Client: Two chains are on the table, a natural target and a designed minibinder of 83 residues. What are their sequences?

Consultant: The target is a polymerase nucleotidyl transferase domain-containing protein from Desulfurobacteriaceae, perhaps only one domain of it.
Target sequence: MGTTGKQSYKTAKSLSEIVNLLLKHKEKLRKEYGVKHLKIFGSYARNEQKEDSDLDILVSLSGKIDLLGFVDLKFYLEEITGLPVDLVSDKGMSPFLKPYIEKHIVEVF
Starting binder sequence: SNSNYSPEERAELRESARRSLEFVREFLRRMKAEGGLSPELRKDLRRIEEMKKVLRRQPGMYGLSREEALSYISQIDELLAQQ

Folding the sequences together gives this model.
Amino acid sequence: MGTTGKQSYKTAKSLSEIVNLLLKHKEKLRKEYGVKHLKIFGSYARNEQKEDSDLDILVSLSGKIDLLGFVDLKFYLEEITGLPVDLVSDKGMSPFLKPYIEKHIVEVF
Amino acid sequence: SNSNYSPEERAELRESARRSLEFVREFLRRMKAEGGLSPELRKDLRRIEEMKKVLRRQPGMYGLSREEALSYISQIDELLAQQ
């Protein structure tokens, strides 16, 4: 028996839809969260995303951000995109994962 | 470390990571005083859980070794177990 309500078939959001959402909020991201550059990687950058895919975001920050501030940035990105976000700082990127992350990057700003 | 932080920047960021323990202590004090998890405290608990994920996945962002980050996570878990 199928589900009721909002759990029927869902299509993952497109890369272009996500980019537009992020650009709408660029000034707040820059001013309140110190985001200097914002890039998408992972399944969304490869157009291979599924409904349960996290949105993988790589940020560079204009200054220092404390741990709570980084968490609040993640939550804000989830709020504006409606997706679970996997947030990585360029300064926190593991050298073992770096080649895989940088292989397919989409620059939003 | 794997970051491009200066020694001064790393010291400042280590202090920021250390202050995360104080956030957990204040959370526990407020939860005890309020007798439970208000909506505001539930939001703070989500923040604490996400802080642990960041420490686990990106310790270099704060100039921490993997072992140092795991030590902070363990300390957070020990504090939370006091409730």

Client: Where does the binder sit, and how firm is that knowledge?

Consultant: Both the structures and the verdicts on binding here are computed, and none of it has been measured. In the model, the binder covers the target's helix from L67 to F75, the loop before it (G63 to D66), the strand from D86 to S89, and K91 and G92 just beyond. Binder helix 1 brings E12, which pairs with target K64, and F23, which rests on target L68. Helix 2 carries most of the rest. Its M51, V54 and L55 cover target L67, while R47 and E50 form salt bridges with target D72 and K74. In the loop that follows, binder Q58 bonds to the backbone of target L87 and S89, M61 sits against F70 and S89, and Y62 lies by D66 and L67.

Client: Trial 1 is L13->K, on binder helix 1. The leucine only grazes target I65. How does the L13->K variant stack up against the template on binding?

Consultant: Roughly level, by prediction, so the template stays as it was. K13 makes only a glancing contact with target G63. A position this close to the edge probably has little to lose when a greasy side chain becomes a charged one.

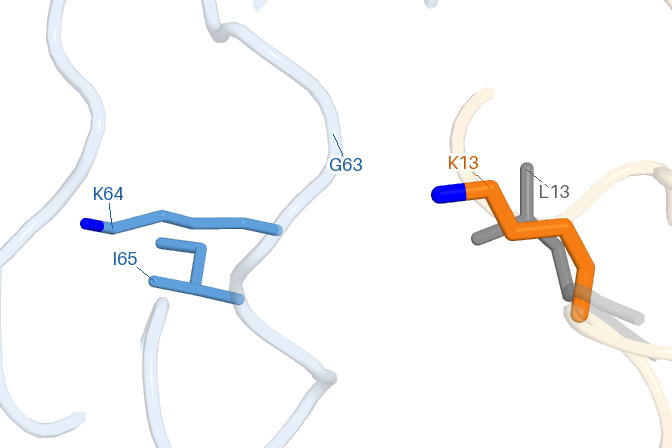
Close-up of L13->K, with the old side chain in gray, the new one in orange and target residues G63, K64 and I65 in blue. Only one of the repeated predictions is pictured each time, with dashes for its possible hydrogen bonds; the text goes by what most predictions agree on, which may be fewer bonds.

Client: Trial 2 joins three edits, S20->A/G60->S/S74->R. On the binder, S20 lightly touches target L67, G60 in the loop lightly touches K91 and G92, and S74 on helix 3 touches nothing. Is the variant expected to keep, gain or lose binding to the target?

Consultant: Likely to gain binding, so all three edits carry forward into the template. The one clear new contact is from S60, whose side chain now hydrogen-bonds to the backbone of target K91, something glycine has no side chain to do. A20 touches L67 as lightly as before and R74 reaches nothing. The edits came together, so the predicted gain can't be pinned on S60.

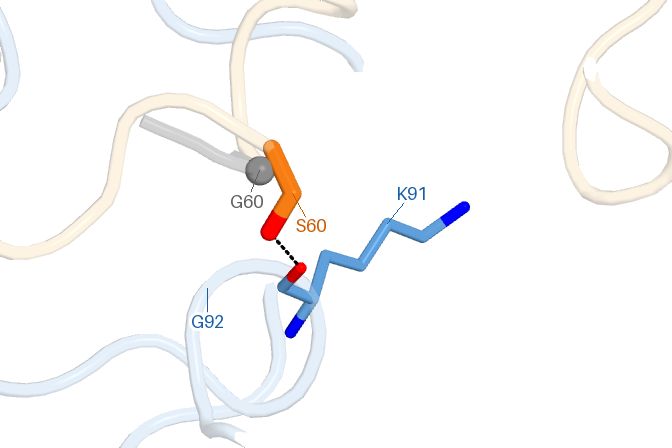
Close-up of G60->S, with target residues K91 and G92.

Client: Trial 3 is M61->Y, in the binder's loop, where the methionine sits against target F70 and S89. Would this variant be a stronger or a weaker candidate for binding the target?

Consultant: Weaker, it seems, and by a wide margin, so the template keeps M61. Y61 lands against target V88 and L97 instead, and the whole modelled pose moves. Binder R47 loses its contact with V71, V54 loses F70, and Q58 loses its bond to the backbone of L87. The likely reason is size: a rigid ring doesn't fit where a flexible methionine did.

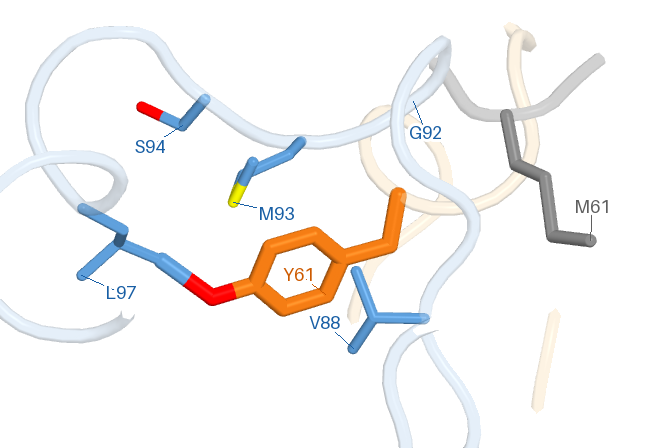
Close-up of M61->Y, with the old binder laid onto the new pose and target residues V88, G92, M93, S94 and L97.

Client: Trial 4 is S60->E. The serine, now part of the template, bonds to the backbone of target K91. Is binding to the target preserved in this variant?

Consultant: Yes, essentially preserved, according to the prediction, though with no gain, so S60 stays. E60 gives up the hydrogen bond and only brushes K91. Attraction between its negative charge and the positive lysine may make up for the loss.

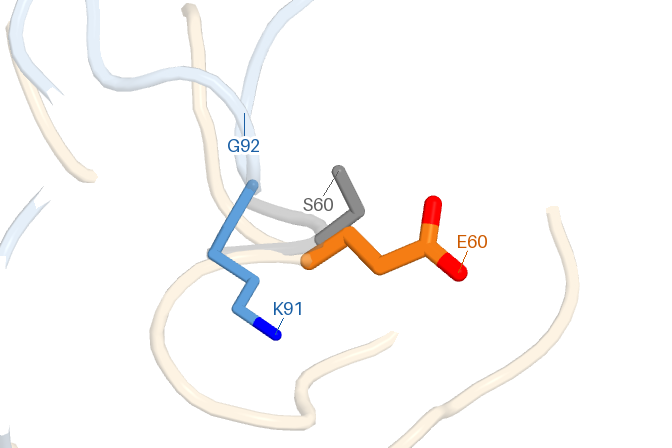
Close-up of S60->E, with target residues K91 and G92.

Client: Trial 5 is N4->G/R19->E/M61->V. Binder N4 has no lasting contact, R19 lightly touches target D66, and M61 sits against F70 and S89. How does the variant stack up against the template?

Consultant: Behind it, on the computed ranking, and none of the three is kept. G4 gains a hydrogen bond from its own backbone to target K91. E19 sits near D66, negative beside negative, and V61 has only light contact with S89, K91 and G92. Repulsion at E19 and the shorter side chain at V61 could both contribute, but the trial can't separate them.

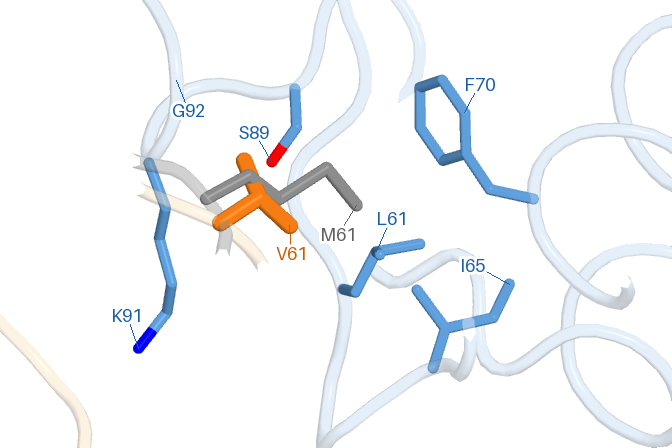
Close-up of M61->V, with target residues L61, I65, F70, S89, K91 and G92.

Client: Trial 6 is L55->Y, on binder helix 2, where the leucine rests on target L67. Is this variant expected to keep, gain or lose binding to the target?

Consultant: Likely to lose binding, and heavily, so L55 stays. Y55 still rests on L67, but two contacts elsewhere vanish: the salt bridge from binder E12 to target K64, and the bond from S60 to the backbone of K91. The tyrosine is probably too bulky here, pushing its neighbors out of place.

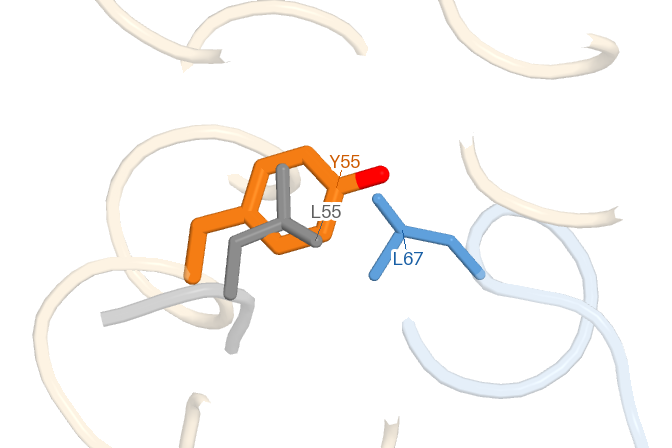
Close-up of L55->Y, with target residue L67.

Client: Trial 7 is E50->V/V54->F, both on binder helix 2. E50 lies along target V71, K74 and F75 and forms a salt bridge with K74, while V54 covers L67 and F70. Would this variant be a stronger or a weaker candidate?

Consultant: Weaker, it seems, by a large predicted margin, and the template is unchanged. V50 keeps V71 and F75 but has no charge to pair with K74. F54 reaches F70 and K74 and lets go of L67. The modelled pose shifts, giving Y5 and A20 some new contacts but costing the E12 salt bridge and part of Q58's grip on the strand. The lost charge pairing is a likely contributor, though the two edits can't be told apart.

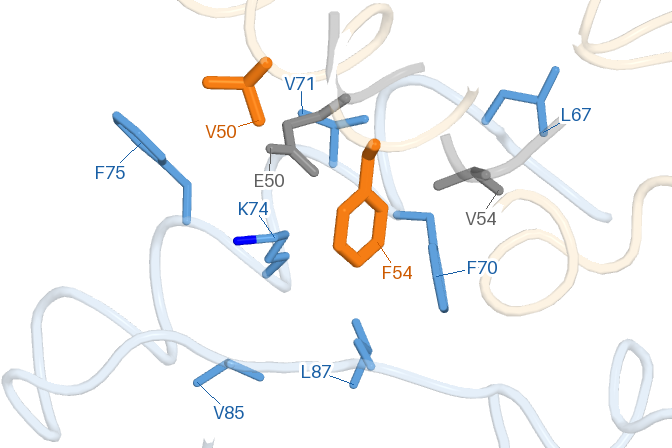
Close-up of E50->V and V54->F, with target residues L67, F70, V71, K74, F75, V85 and L87.

Client: Trial 8 is R19->E/F23->Y/L55->V. On the binder, R19 lightly touches target D66, F23 rests on L68, and L55 rests on L67. Is binding preserved?

Consultant: No, the prediction has it reduced, and the template holds. Y23 and V55 keep their partners, while E19 touches nothing lasting. Binder E9 gains a salt bridge with target K91, but R47 loses V71, V54 loses L67, and S60 loses its backbone bond. Valine is smaller than leucine and may fill the space over L67 less well, but with three edits at once that is only a possibility.

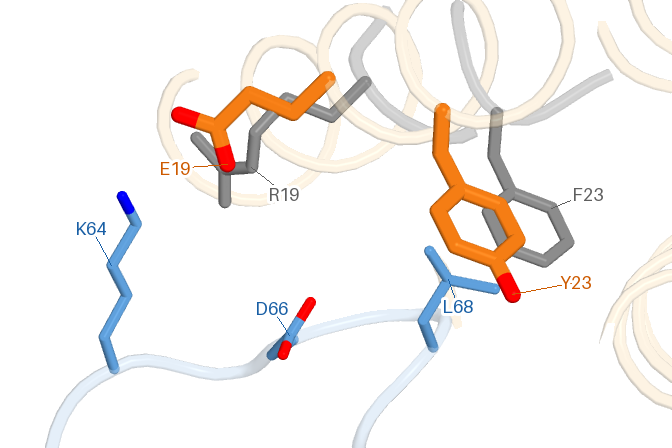
Close-up of F23->Y and R19->E, with target residues K64, D66 and L68.

Client: Trial 9 is L13->K/V24->A, both on binder helix 1. In the current template neither residue has a lasting contact with the target. How does the variant stack up?

Consultant: Ahead of it, by prediction, so K13 and A24 join the template. The contacts don't explain why. K13 merely grazes target G63 and A24 touches nothing. L13->K alone came out level in trial 1, but against an earlier template, so the gain can't be assigned to either edit.

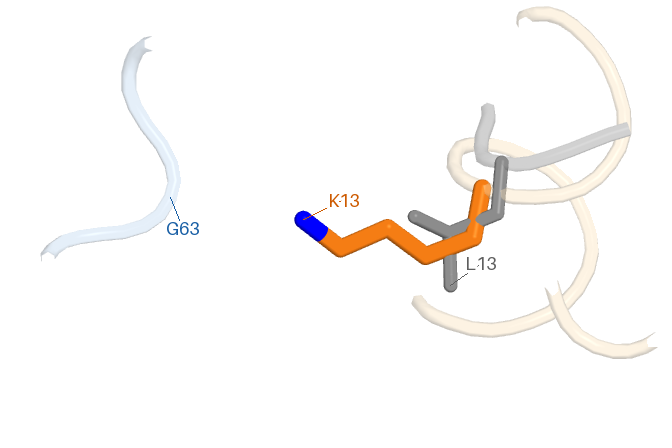
Close-up of L13->K, with target residue G63.

Client: Trial 10 is S60->D, back at the loop serine that bonds to the backbone of target K91. Is this variant expected to keep, gain or lose binding?

Consultant: Likely to keep it, with no predicted advantage, so S60 stays. D60 loses the hydrogen bond and only skims K91, much as E60 did in trial 4. Again, a negative charge near a lysine may offset the missing bond.

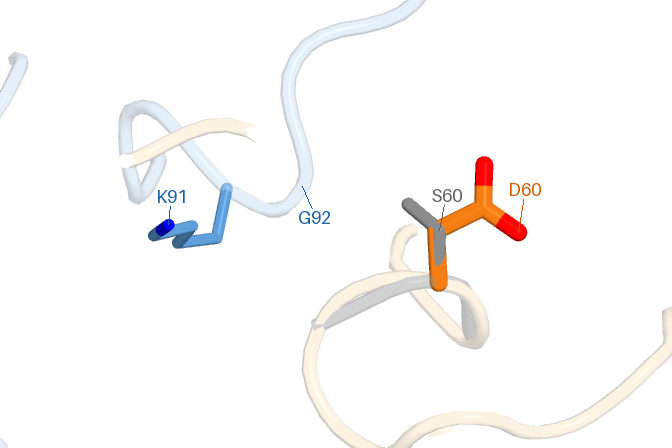
Close-up of S60->D, with target residues K91 and G92.

Client: Trial 11 is S1->W/F23->Y/V54->M. Binder S1 touches nothing, F23 rests on target L68, and V54 covers L67 and F70. Is this a stronger or a weaker candidate?

Consultant: Weaker, it seems, and far weaker in the ranking, so none of it is kept. Yet M54 touches more than valine did, adding V71 and K74, Y23 stays on L68, and E9 pairs with target K91. Against that, M51 loses V71, Q58 loses its bond at S89, and S60 loses its bond at K91. W1 touches nothing. The contacts don't fully account for so large a drop, and no single edit can be blamed.

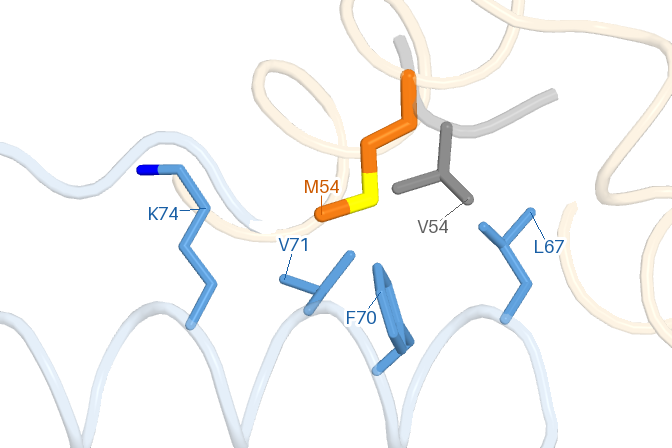
Close-up of V54->M, with target residues L67, F70, V71 and K74.

Client: Trial 12 is Q58->D. The glutamine's side chain bonds to the backbone of target L87 and S89 and lies against V88 and G92. Is binding preserved in this variant?

Consultant: No, it's reduced, the prediction says, and Q58 stays. D58 has no lasting contact with the target. Binder R57 picks up a bond to the backbone of L87, but S60 loses its own to K91. Aspartate is shorter than glutamine and charged, so it probably can't reach the strand in the same way.

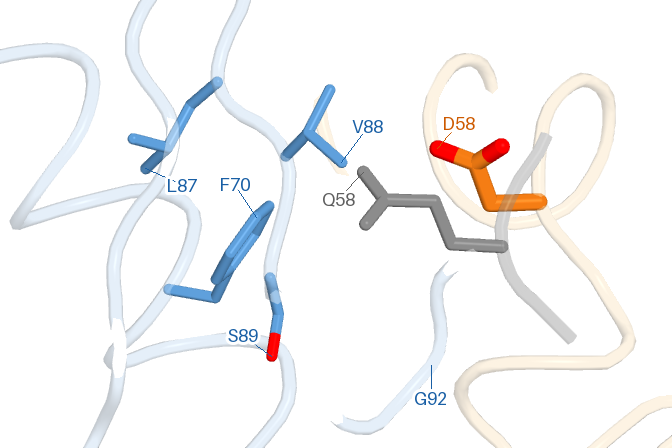
Close-up of Q58->D, with target residues F70, L87, V88, S89 and G92.

Client: Trial 13 is E50->P/M51->F, neighbors on binder helix 2. E50 pairs with target K74 and also touches V71 and F75, while M51 covers L67, L68 and V71. How does the variant stack up?

Consultant: Far behind it, on the computed ranking, and the template is unchanged. The model no longer places the binder reliably, so there are no new contacts to read. Proline tends to break helices, which is a likely cause, though M51->F came with it and isn't cleared.

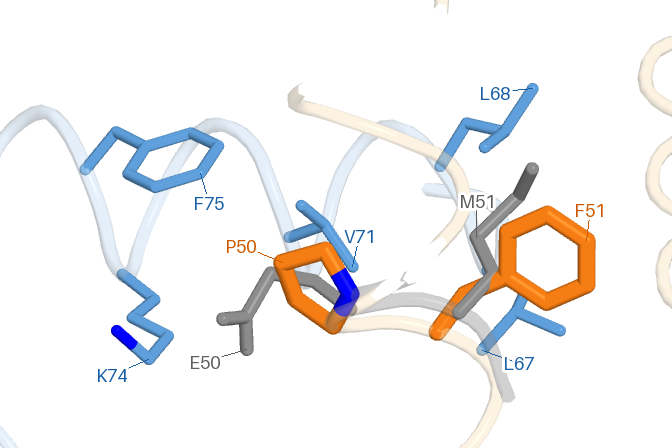
Close-up of E50->P and M51->F, with target residues L67, L68, V71, K74 and F75.

Client: Trial 14 is G63->A, on the binder's loop just after Y62, and not to be confused with the target's own G63. The binder glycine touches nothing on the target. Is the variant expected to keep, gain or lose binding?

Consultant: Likely to gain binding, so A63 enters the template. A63 doesn't touch the target either, so direct contact can't explain it. Alanine is less flexible than glycine, and a steadier loop is one possible reason.

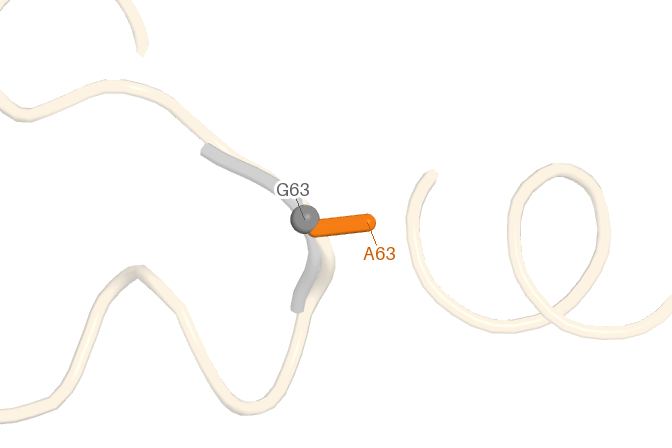
Close-up of G63->A on the binder, with no target residue near enough to be drawn.

Client: Trial 15 is Y5->L/K13->L/A20->I. On the binder, Y5 lies against target K91, K13 grazes G63 and I65, and A20 grazes L67. Stronger or weaker?

Consultant: Weaker, it seems, by a wide predicted margin, and the template stands. L5 and L13 have no lasting contact, while I20 presses on L67. Binder S16 loses its bond to the backbone of L67, though Y62 gains bonds to the backbone of I65 and L67. Losing Y5's hold on K91 may matter, but the three edits can't be separated.

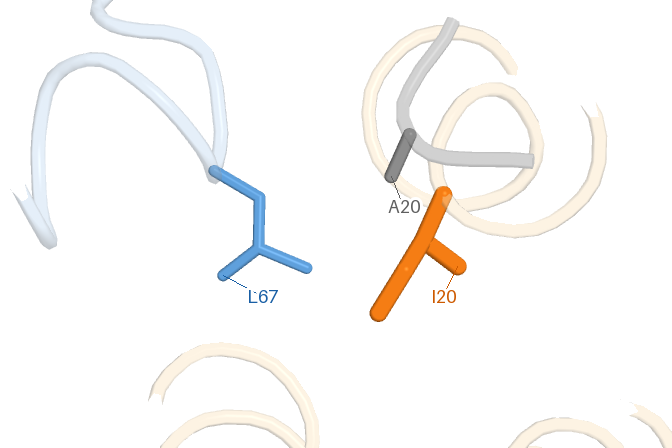
Close-up of A20->I, with target residue L67.

Client: Trial 16 is E12->D/R46->F/Q58->L. Binder E12 pairs with target K64, R46 skims F75, and Q58 bonds to the backbone of L87 and S89 while resting on V88 and G92. Is binding preserved?

Consultant: No, it's sharply reduced in the prediction, and the template keeps all three original residues. The model settles on no dependable placement, so the new contacts can't be read. Leucine can't form the hydrogen bonds glutamine makes with its side chain, which fits the drop seen with Q58->D, but the other two edits may share the blame.

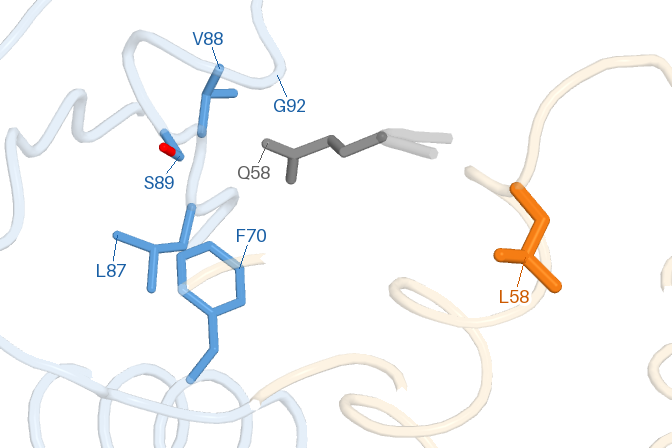
Close-up of Q58->L, with the variant laid onto the earlier design's pose and target residues F70, L87, V88, S89 and G92.

Client: Which design stands as the overall best?

Consultant: The template from trial 14. It carries L13->K, S20->A, V24->A, G60->S, G63->A and S74->R, and is predicted to be a far better binder than the start.
Final binder sequence: SNSNYSPEERAEKRESARRALEFAREFLRRMKAEGGLSPELRKDLRRIEEMKKVLRRQPSMYALSREEALSYIRQIDELLAQQ

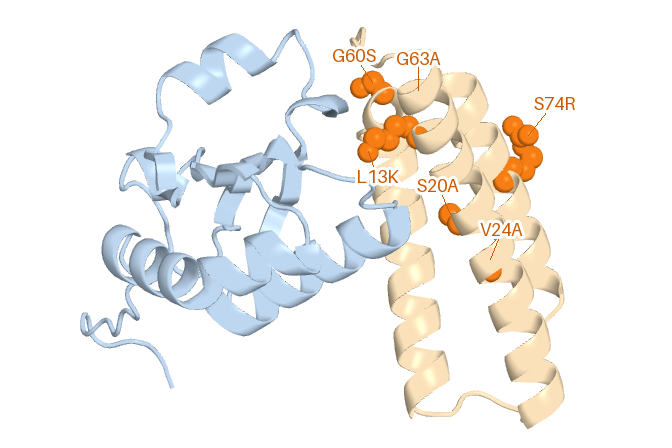
The whole final complex, with the target in pale blue, the binder in pale orange and the side chains that differ from the start shown as orange spheres.

Client: What, then, does this target want from a binder?

Consultant: The predictions favor a greasy patch framed by charges and hydrogen bonds. Over target L67, L68, V71 and F70, they favor keeping binder F23, M51, V54 and L55. Tyrosine at 55 is clearly disfavored on its own; changes at the other three came only in losing combinations, so their cost is less certain. M61 seems to want a flexible, greasy side chain: tyrosine fails alone, and valine was in a losing set.

Around that patch, opposite charges suit the target: binder E12 facing K64, R47 facing D72, and E50 facing K74. R47 was never varied, and edits at E12 and E50 were always accompanied, so this rests on contacts and charge more than on clean tests. R19->E, which puts a negative charge toward target D66, appeared only in losing sets.

At the strand, Q58 is the residue to protect, since aspartate there is worse by itself. Position 60 is more forgiving: serine, glutamate and aspartate come out level. Y5 against K91 looks worth keeping, though it was lost only alongside other edits. The things to avoid are bulky rings at 55 and 61, proline within helix 2, and the assumption that more contacts mean better predicted binding. Trial 11 gained several and fell far behind, while G63->A gained none and moved ahead.